# Nanobody variants against the helical surface of YmcA

The surface covered by the binder lay on the helices of YmcA, a Bacillaceae regulator of sporulation, competence and biofilm development. It presented a mixture of aliphatic and aromatic side chains, amides and charged groups. The binder was a nanobody of 118 residues, with three variable loops (CDR1, CDR2 and CDR3) on a supporting framework.

Target sequence: MAKFTREEIIRRTEELAKMIAETEEVEFYKRAEQQINNNKKVNEKIAQIKKLQKQAVNLQHYGKYAALKDTENKINQLQQEIDELPIVDEFKQSQNEVNDILQMVTKTIAANVANELEEKTHKN

Starting nanobody: QVQLVESGGGLVQPGGSLRLSCVASGFVLSLYSVNWFRQAPGKEREFVAGVERGDRGTYYADSVKGRFTVSRDDAKNTVYLQMNSLKPEDTGVYYCKRQRRFSDDALWGQGTQVTVSS

Predicted complex (target, then binder):
């Protein structure tokens, strides 16, 4: 008697995901990410951060806490320099916008399914 | 509203196993990488393991390679840390941290206690 299988629902969900991927928000996210990935200064700073993070793990392991603090300060400075770039701000905003769309879609599906169940807990 | 919550910690004997969960609320975890950190009493937080968004990879501190496995289940908005062959030096509070690839993101969980002792 059921009209739809789980597999059919998943297939239609994949179609919805393609539509979402073609929104201005997701297209902007993709462009922003690509611009950052191609940014030489950002890539150099990220590489430095990764090297310092590995050093920090070793310093922590050997209990060298003064050097660890200095390394963490360098990481924070590099991260601040990245965060101040306009293309990074643009990416952060686009990521938030994509997240908002996905949450909206999820909440809308859940709310409409709950309404179809006609089961609301009455507190009377 | 936006939070990470760790669970699954506890008391375990050396050689035992635990599986930690990190559940995200208020945001879609699939857009982010997640790192696990731990903090023993009197020490600084240290990196343990991380998983990048999607299937882009995992990475581990040398002290846990081969014993710990990090994974994610984006459908459940959750990241896991499977900890095998536990040692007393693994004792500490374990935290998950949301990570943006290009930006500092200071969203941390509250932590879950792991104690390895006989």

All structures and binding effects described here came from computational prediction, and none was measured in a laboratory. Residues are numbered sequentially along each chain, without an antibody numbering scheme. Each variant was made from, and compared with, the best design up to that point, called the baseline. All mutations were in the nanobody, whose starting sequence could not be placed reliably on the target.

## The CDR1 and CDR3 loops

Leu31→Phe and Tyr32→Gly in CDR1, combined with Asp104→Gly in CDR3, reduced predicted binding. Neither this variant nor the starting design had a dependable position on YmcA, so no contacts could explain the difference.

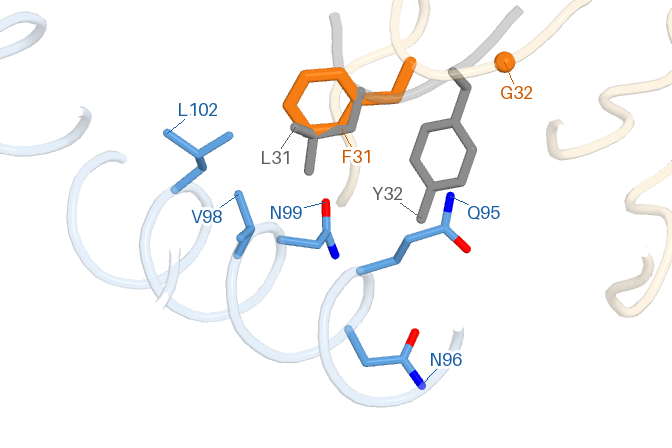
Leu31→Phe and Tyr32→Gly are shown with the old side chains in gray, the new ones in orange, and target residues including Gln95, Val98 and Asn99 in blue. In every panel, a dashed line is a polar contact in that particular model; some don't hold up in repeat predictions, and the text doesn't count them.

Pairing Tyr32→Leu in CDR1 with Ser103→Tyr in CDR3 gave a poorer predicted binder. Its placement remained uncertain, and the effects of the two mutations could not be separated.

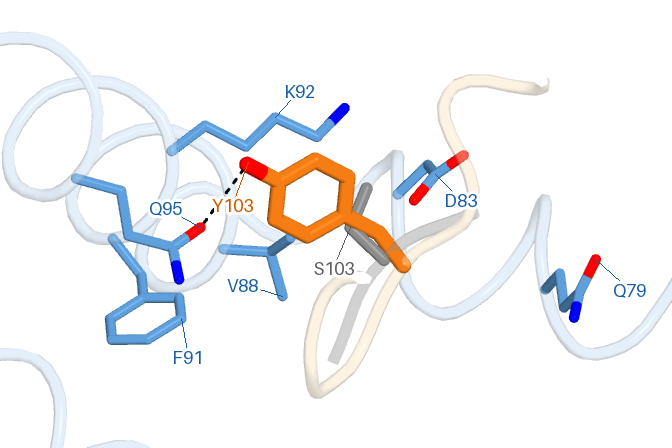
Ser103→Tyr is shown with target residues including Asp83, Val88 and Lys92.

With Gly26→Glu and Phe27→Arg in CDR1 and Ser103→Ala in CDR3, the modelled interaction became weaker. Again there was no credible complex to interpret, and the starting design remained the baseline.

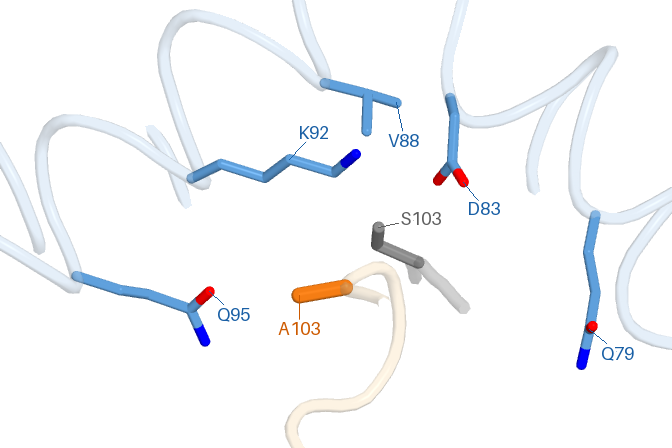
Ser103→Ala is shown with target residues including Gln79, Asp83 and Lys92.

The CDR3 mutations Arg101→Phe and Ser103→Asn greatly improved predicted binding. The nanobody now adopted a well-defined position, with Phe101 lying against target Ile36, Ile82, Val88, Phe91 and Lys92, and the backbone of Asn103 hydrogen bonding to target Asp83. This largely hydrophobic patch probably suited a phenyl ring better than a charged arginine, which is costly to remove from water, although neither mutation was tested alone. Both were carried into the new baseline.

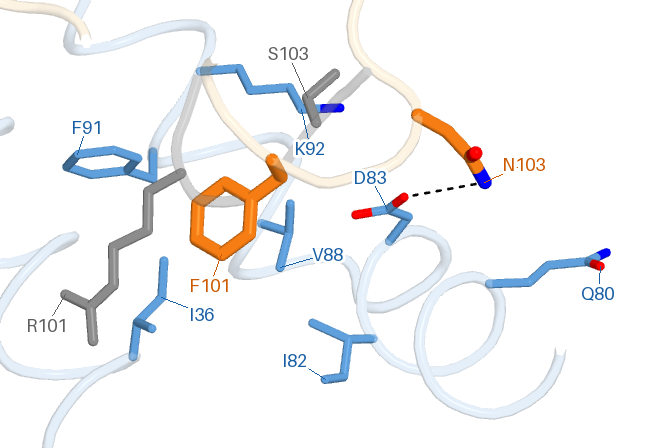
Arg101→Phe and Ser103→Asn are shown with target Ile36, Ile82, Asp83 and Phe91, with the earlier binder superimposed on the variant.

## The hydrophobic patch and its polar border

Arg100→Leu in CDR3 was predicted to be severely damaging. In the baseline, Arg100 rested against target Lys92 and hydrogen bonded to its backbone and to target Asn96. A leucine side chain cannot form such bonds, and its branched bulk may also have fitted poorly at this polar site. The variant could not be positioned reliably, so its own contacts were unknown.

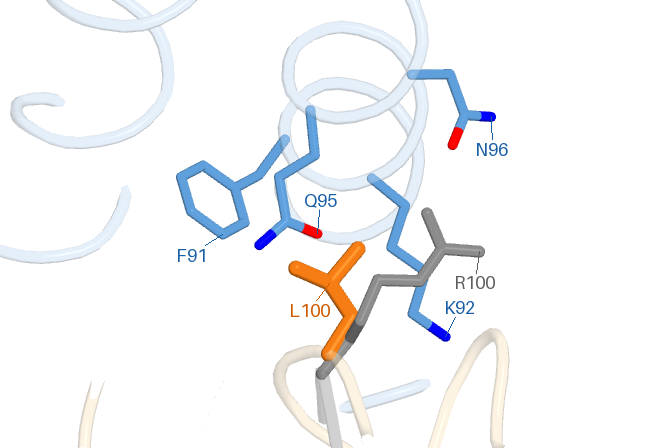
Arg100→Leu is shown with target Phe91, Lys92, Gln95 and Asn96, with the variant superimposed on the baseline.

Predicted binding fell sharply with Leu31→Asp in CDR1. Leu31 had lain against target Val98 and Asn99 while its backbone hydrogen bonded to target Gln95, whereas the aspartate variant had no dependable placement. Putting a carboxylate where a nonpolar side chain had covered a valine was a likely cause.

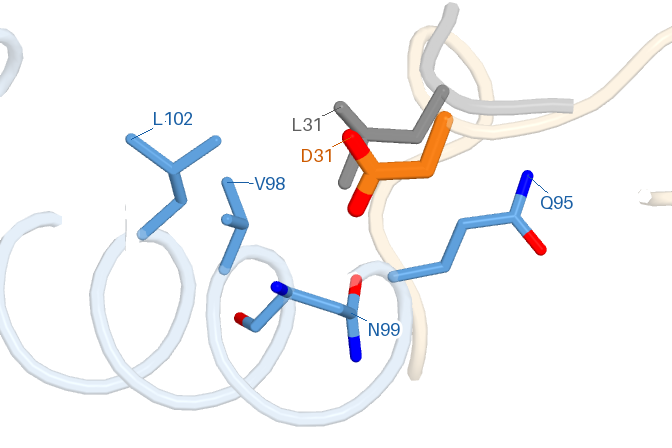
Leu31→Asp is shown with target Gln95, Val98, Asn99 and Leu102, with the variant superimposed on the baseline.

A variant carrying Phe27→Met in CDR1, Arg53→Tyr in CDR2 and Phe101→Trp in CDR3 was a much poorer predicted binder. Residue 27 only grazed target Asn99 and Gln103 in either form. Tyr53 still touched target Glu33 and Phe91, but lacked the arginine's salt bridge to that glutamate and its hydrogen bond to target Tyr29.

Trp101 kept the phenylalanine's partners and also reached target Val42 and Ile46, while neighboring Arg100 and Phe102 lost their packing against target Lys92 and Asp83, respectively. Lost charge pairing or crowding of CDR3 by the larger ring could each have contributed, but the combination did not distinguish them.

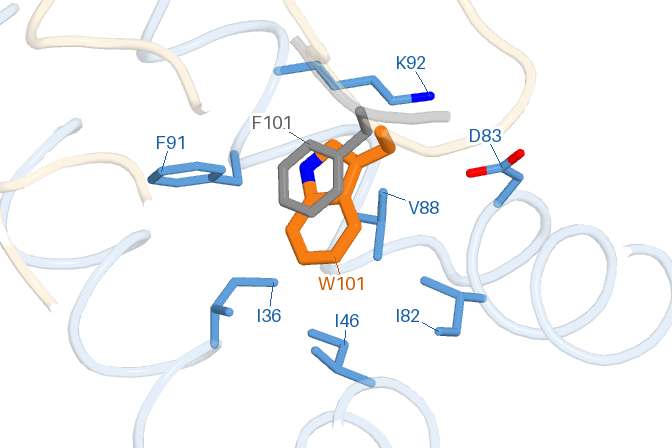
Phe101→Trp is shown with target residues including Ile36, Ile46, Val88 and Phe91.

Arg100→Asn was predicted to diminish binding. The shorter amide hydrogen bonded to target Gln95 in place of the arginine's contacts with target Lys92 and Asn96. Elsewhere, binder Leu31 reached target Tyr29 and binder Arg53 bonded to target Asn37, but binder Arg56 lost its salt bridge to target Glu33. Polarity alone was apparently not enough at position 100.

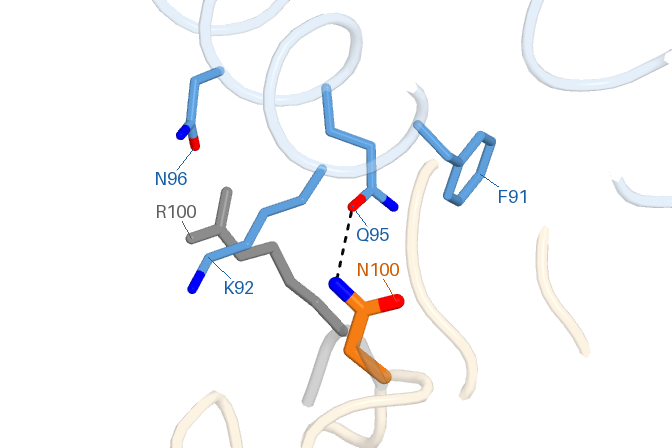
Arg100→Asn is shown with target Phe91, Lys92, Gln95 and Asn96.

## Aromatic residues in CDR3 and CDR1

Arg100→Ala together with Phe102→Ile weakened the modelled interaction. Phe102 had contacted target Ile49, Gln79, Ile82 and Asp83, with a backbone hydrogen bond to the last of these, whereas Ile102 retained only Ile49. Ala100 stayed against target Lys92 and, lacking the arginine's hydrogen bonds, bonded through its backbone to target Gln95.

The nanobody also shifted, gaining contacts with target Tyr29, Asn37 and Lys50 but losing the backbone bond from Asn103 to target Asp83. The outcome could not be assigned to either mutation from this variant alone.

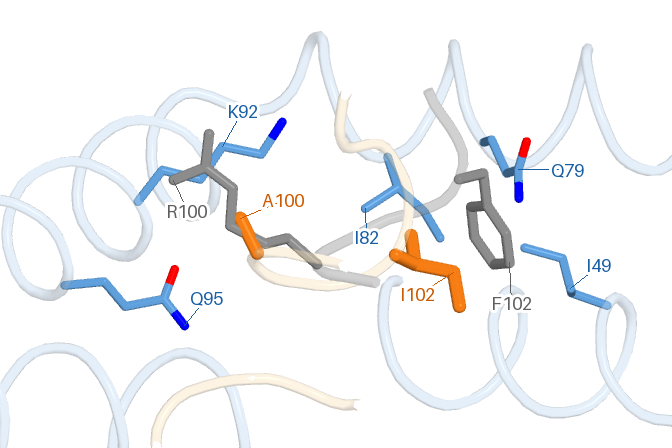
Arg100→Ala and Phe102→Ile are shown with target Ile49, Ile82, Lys92 and Gln95, with the baseline superimposed on the variant.

On its own, Tyr32→Leu reduced predicted binding. The tyrosine had rested on target Gln95, while leucine made only marginal contact with that residue and target Asn99. Contacts appeared at target Gln103 and Ile46, but CDR3 lost the hydrogen bonds from Arg100 to target Lys92 and from Phe102 to target Asp83. The flat ring probably covered the glutamine better and may have helped to align both loops.

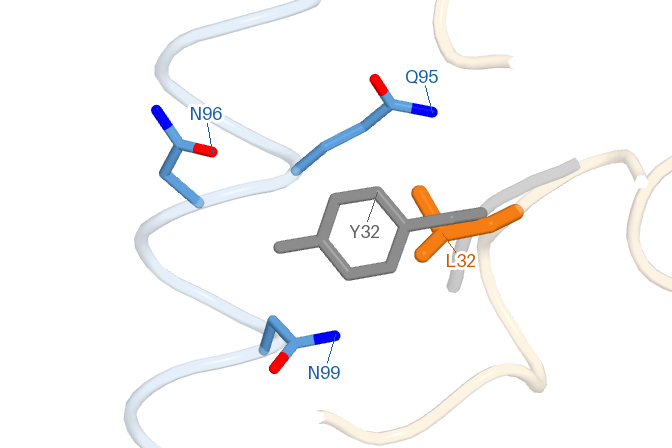
Tyr32→Leu is shown with target Gln95, Asn96 and Asn99.

Phe102→Ile, this time with Arg100 retained, was predicted to be damaging. Ile102 touched target Ile46 and Ile82, giving up the ring's contacts with target Ile49, Gln79 and Asp83. Binder Arg100 gained a backbone bond to target Gln95 and binder Phe101 reached target Val42, but Asn103 again lost its bond to target Asp83. Because both side chains are hydrophobic, the result suggested that shape mattered at position 102.

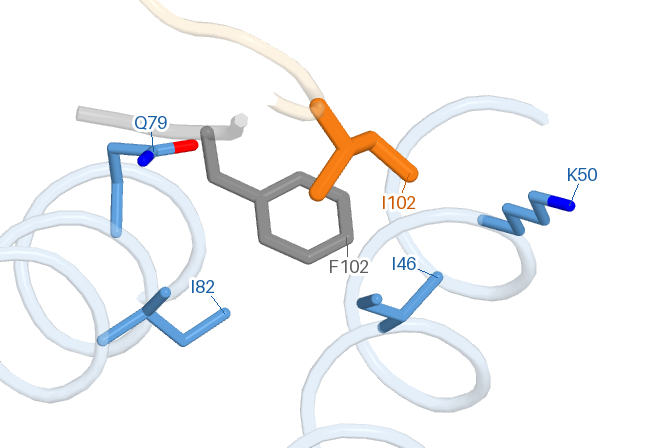
Phe102→Ile is shown with target Ile46, Lys50, Gln79 and Ile82, with the baseline superimposed on the variant.

Adding a hydroxyl through Phe102→Tyr produced a poorer predicted binder. Tyr102 lay against target Ile46 and Ile49 and hydrogen bonded to target Gln53, leaving the region around target Asp83. The surrounding changes matched those seen with isoleucine alone, including the loss of the Asn103 backbone bond. Both replacements may have settled the loop in a less favorable position.

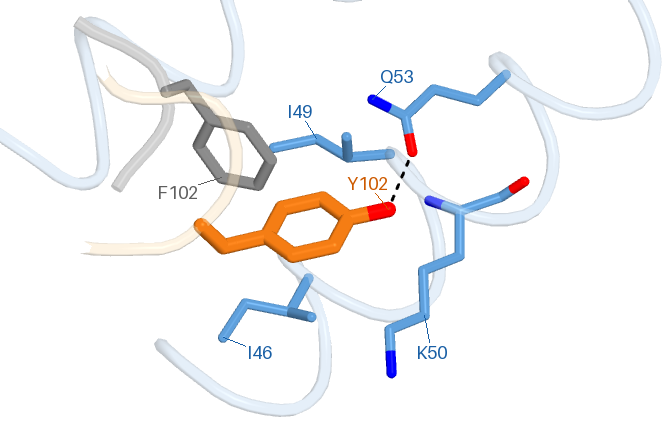
Phe102→Tyr is shown with target Ile46, Ile49, Lys50 and Gln53, with the baseline superimposed on the variant.

The modelled interaction became far weaker with Tyr32→Asp. Aspartate lost the ring's contact with target Gln95 and merely brushed target Asn99. The nanobody moved, separating its Arg53 from target Phe91 and breaking the hydrogen bonds from Leu31 to target Gln95 and from Arg100 to target Lys92. A short, charged side chain appeared even less able than leucine to stand in for the ring.

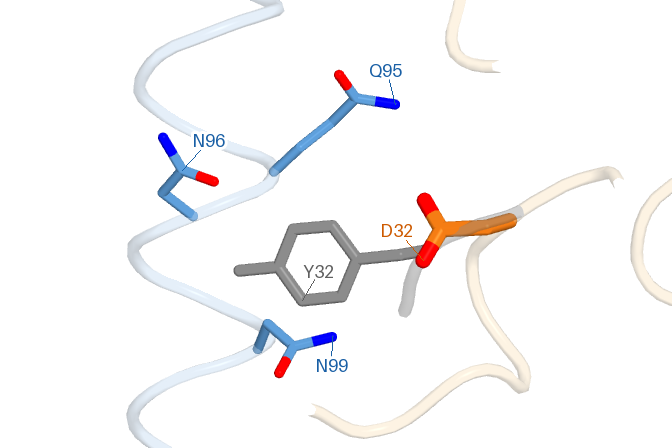
Tyr32→Asp is shown with target Gln95, Asn96 and Asn99.

## The CDR3 flanks and residues in CDR1

Asp104→Ser in CDR3 was predicted to boost binding. Asp104 had made only slight contact with target Lys92, and serine was similarly peripheral, brushing target Gln79, Asp83 and Lys92. Binder Phe101 gained target Val42, while binder Phe102 gained target Ile46 and released target Ile82 and Asp83, so those particular contacts were evidently dispensable. Removing a negative charge near target Asp83 may have relieved repulsion, although the contacts did not establish this. The variant became the baseline.

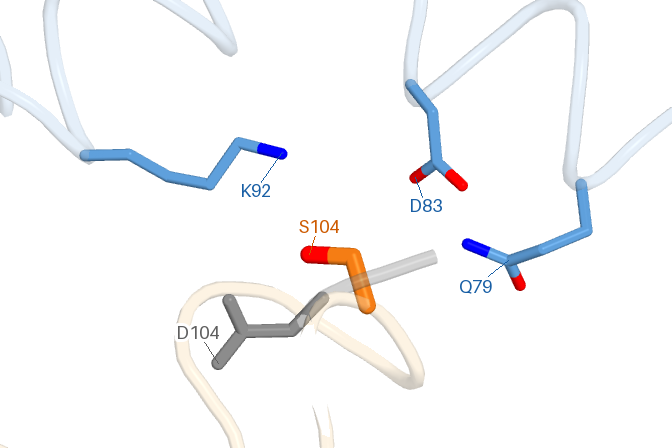
Asp104→Ser is shown with target Gln79, Asp83 and Lys92, with the earlier binder superimposed on the variant.

Combining Arg100→Ala, Phe101→Ile and Ser104→Asn strengthened the modelled interaction. Ala100 kept contact with target Lys92 without the arginine's hydrogen bonds. Ile101 remained on target Ile36, Ile82, Val88 and Phe91, although it no longer reached Val42 or Ile46. Asn104 engaged more closely than serine had, lying against target Gln79 and forming a backbone hydrogen bond to target Asp83.

Further away, binder Leu31 traded target Asn99 for Tyr29, binder Tyr32 bonded to target Asn99, and framework Lys43 met target Gln60. The links from binder Gly26 to target Gln103 and from binder Arg56 to target Glu33 were lost. Smaller residues at positions 100 and 101 may have let the loop seat differently, but no single mutation could be credited. All three were carried forward.

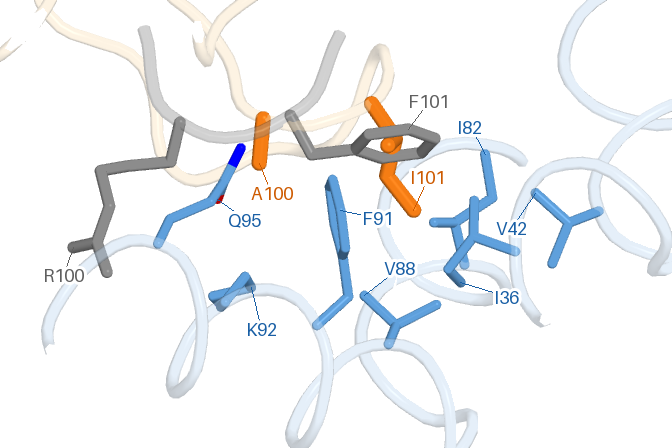
Arg100→Ala and Phe101→Ile are shown with target residues including Ile36, Val88, Phe91 and Lys92.

Predicted binding was reduced by Gly26→Glu and Asn35→Ile in CDR1 together with Asp105→Tyr in CDR3. Residue 26 stayed at the margin of target Gln103, and residue 35 lost a faint contact with target Gln53. Tyr105 only grazed target Lys92, with which the aspartate had formed a salt bridge, and binder Asn103 and Asn104 both lost their hydrogen bonds to target Asp83. These polar losses offered a plausible explanation, though the mutations were not separated.

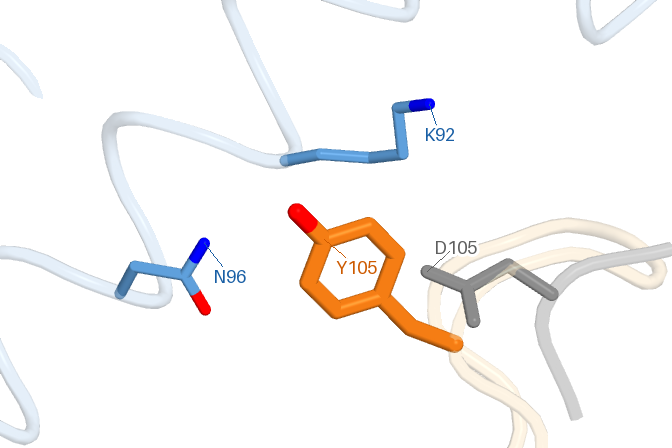
Asp105→Tyr is shown with target Lys92 and Asn96.

Ser33→Glu in the nanobody's CDR1 was predicted to be advantageous. Neither side chain made persistent contact with YmcA. Backbone hydrogen bonds formed from binder Gly26 to target Gln103 and from binder Ala100 to target Gln95, while binder Ile101 exchanged target Ile82 for Ile46. With no direct contact to explain it, the benefit may have come from a small adjustment of the loops. The mutation was retained.

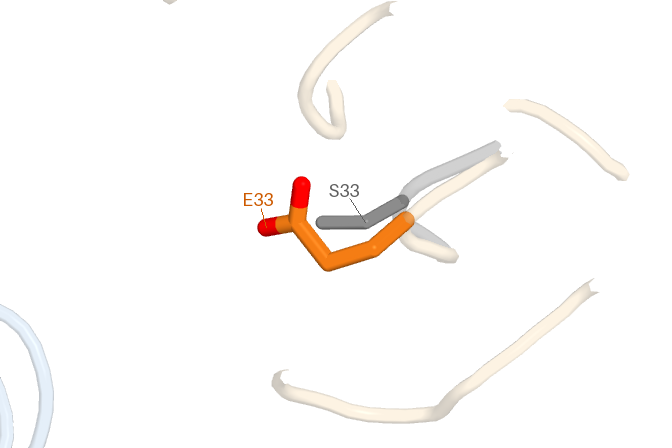
Ser33→Glu in the nanobody is shown alone, with no target residue near enough to be drawn.

## The whole interface

The Ser33→Glu variant was the best design overall and a far better predicted binder than the starting nanobody, with a confidently modelled interface. It differed from the start by Ser33→Glu, Arg100→Ala, Arg101→Ile, Ser103→Asn and Asp104→Asn.

Final nanobody: QVQLVESGGGLVQPGGSLRLSCVASGFVLSLYEVNWFRQAPGKEREFVAGVERGDRGTYYADSVKGRFTVSRDDAKNTVYLQMNSLKPEDTGVYYCKRQAIFNNDALWGQGTQVTVSS

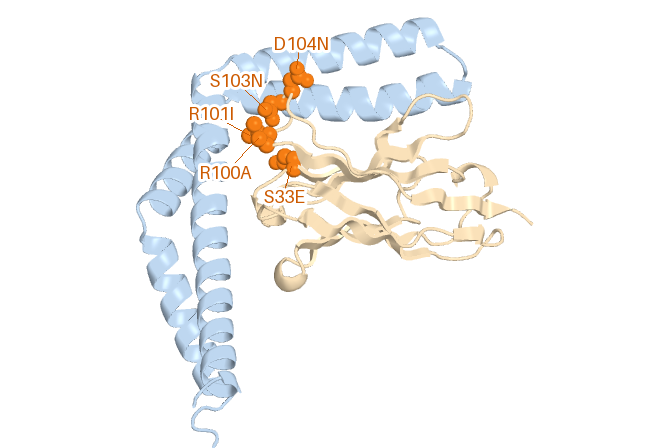
The final complex is shown with YmcA in pale blue, the nanobody in pale orange, and side chains that differ from the start as orange spheres.

The predictions favored a CDR3 that placed nonpolar side chains on the hydrophobic patch of YmcA and polar groups around it. Isoleucine or phenylalanine at position 101 covered target Ile36, Val88 and Phe91. At position 102, beside target Ile46 and Ile49, phenylalanine was preferred to isoleucine or tyrosine. Asparagines at 103 and 104 engaged target Asp83, partly through their backbones, and neutral serine was preferred to aspartate at 104. Position 100 depended on context: arginine surpassed leucine and asparagine, yet alanine served alongside Ile101 and Asn104.

In CDR1, the predictions favored nonpolar Leu31 and aromatic Tyr32 against the target helix bearing Gln95, Val98 and Asn99, with glutamate at binder position 33 apparently acting indirectly. CDR2 supplied complementary charges, pairing Glu52 with target Lys50 and Arg53 with target Glu33, although neither was tested in isolation. The clearest choices to avoid were aspartate at 31 or 32 and leucine at 100. Tyrosine at 53 or 105 and tryptophan at 101 also appeared in poorer predicted binders, but only in combination with other mutations.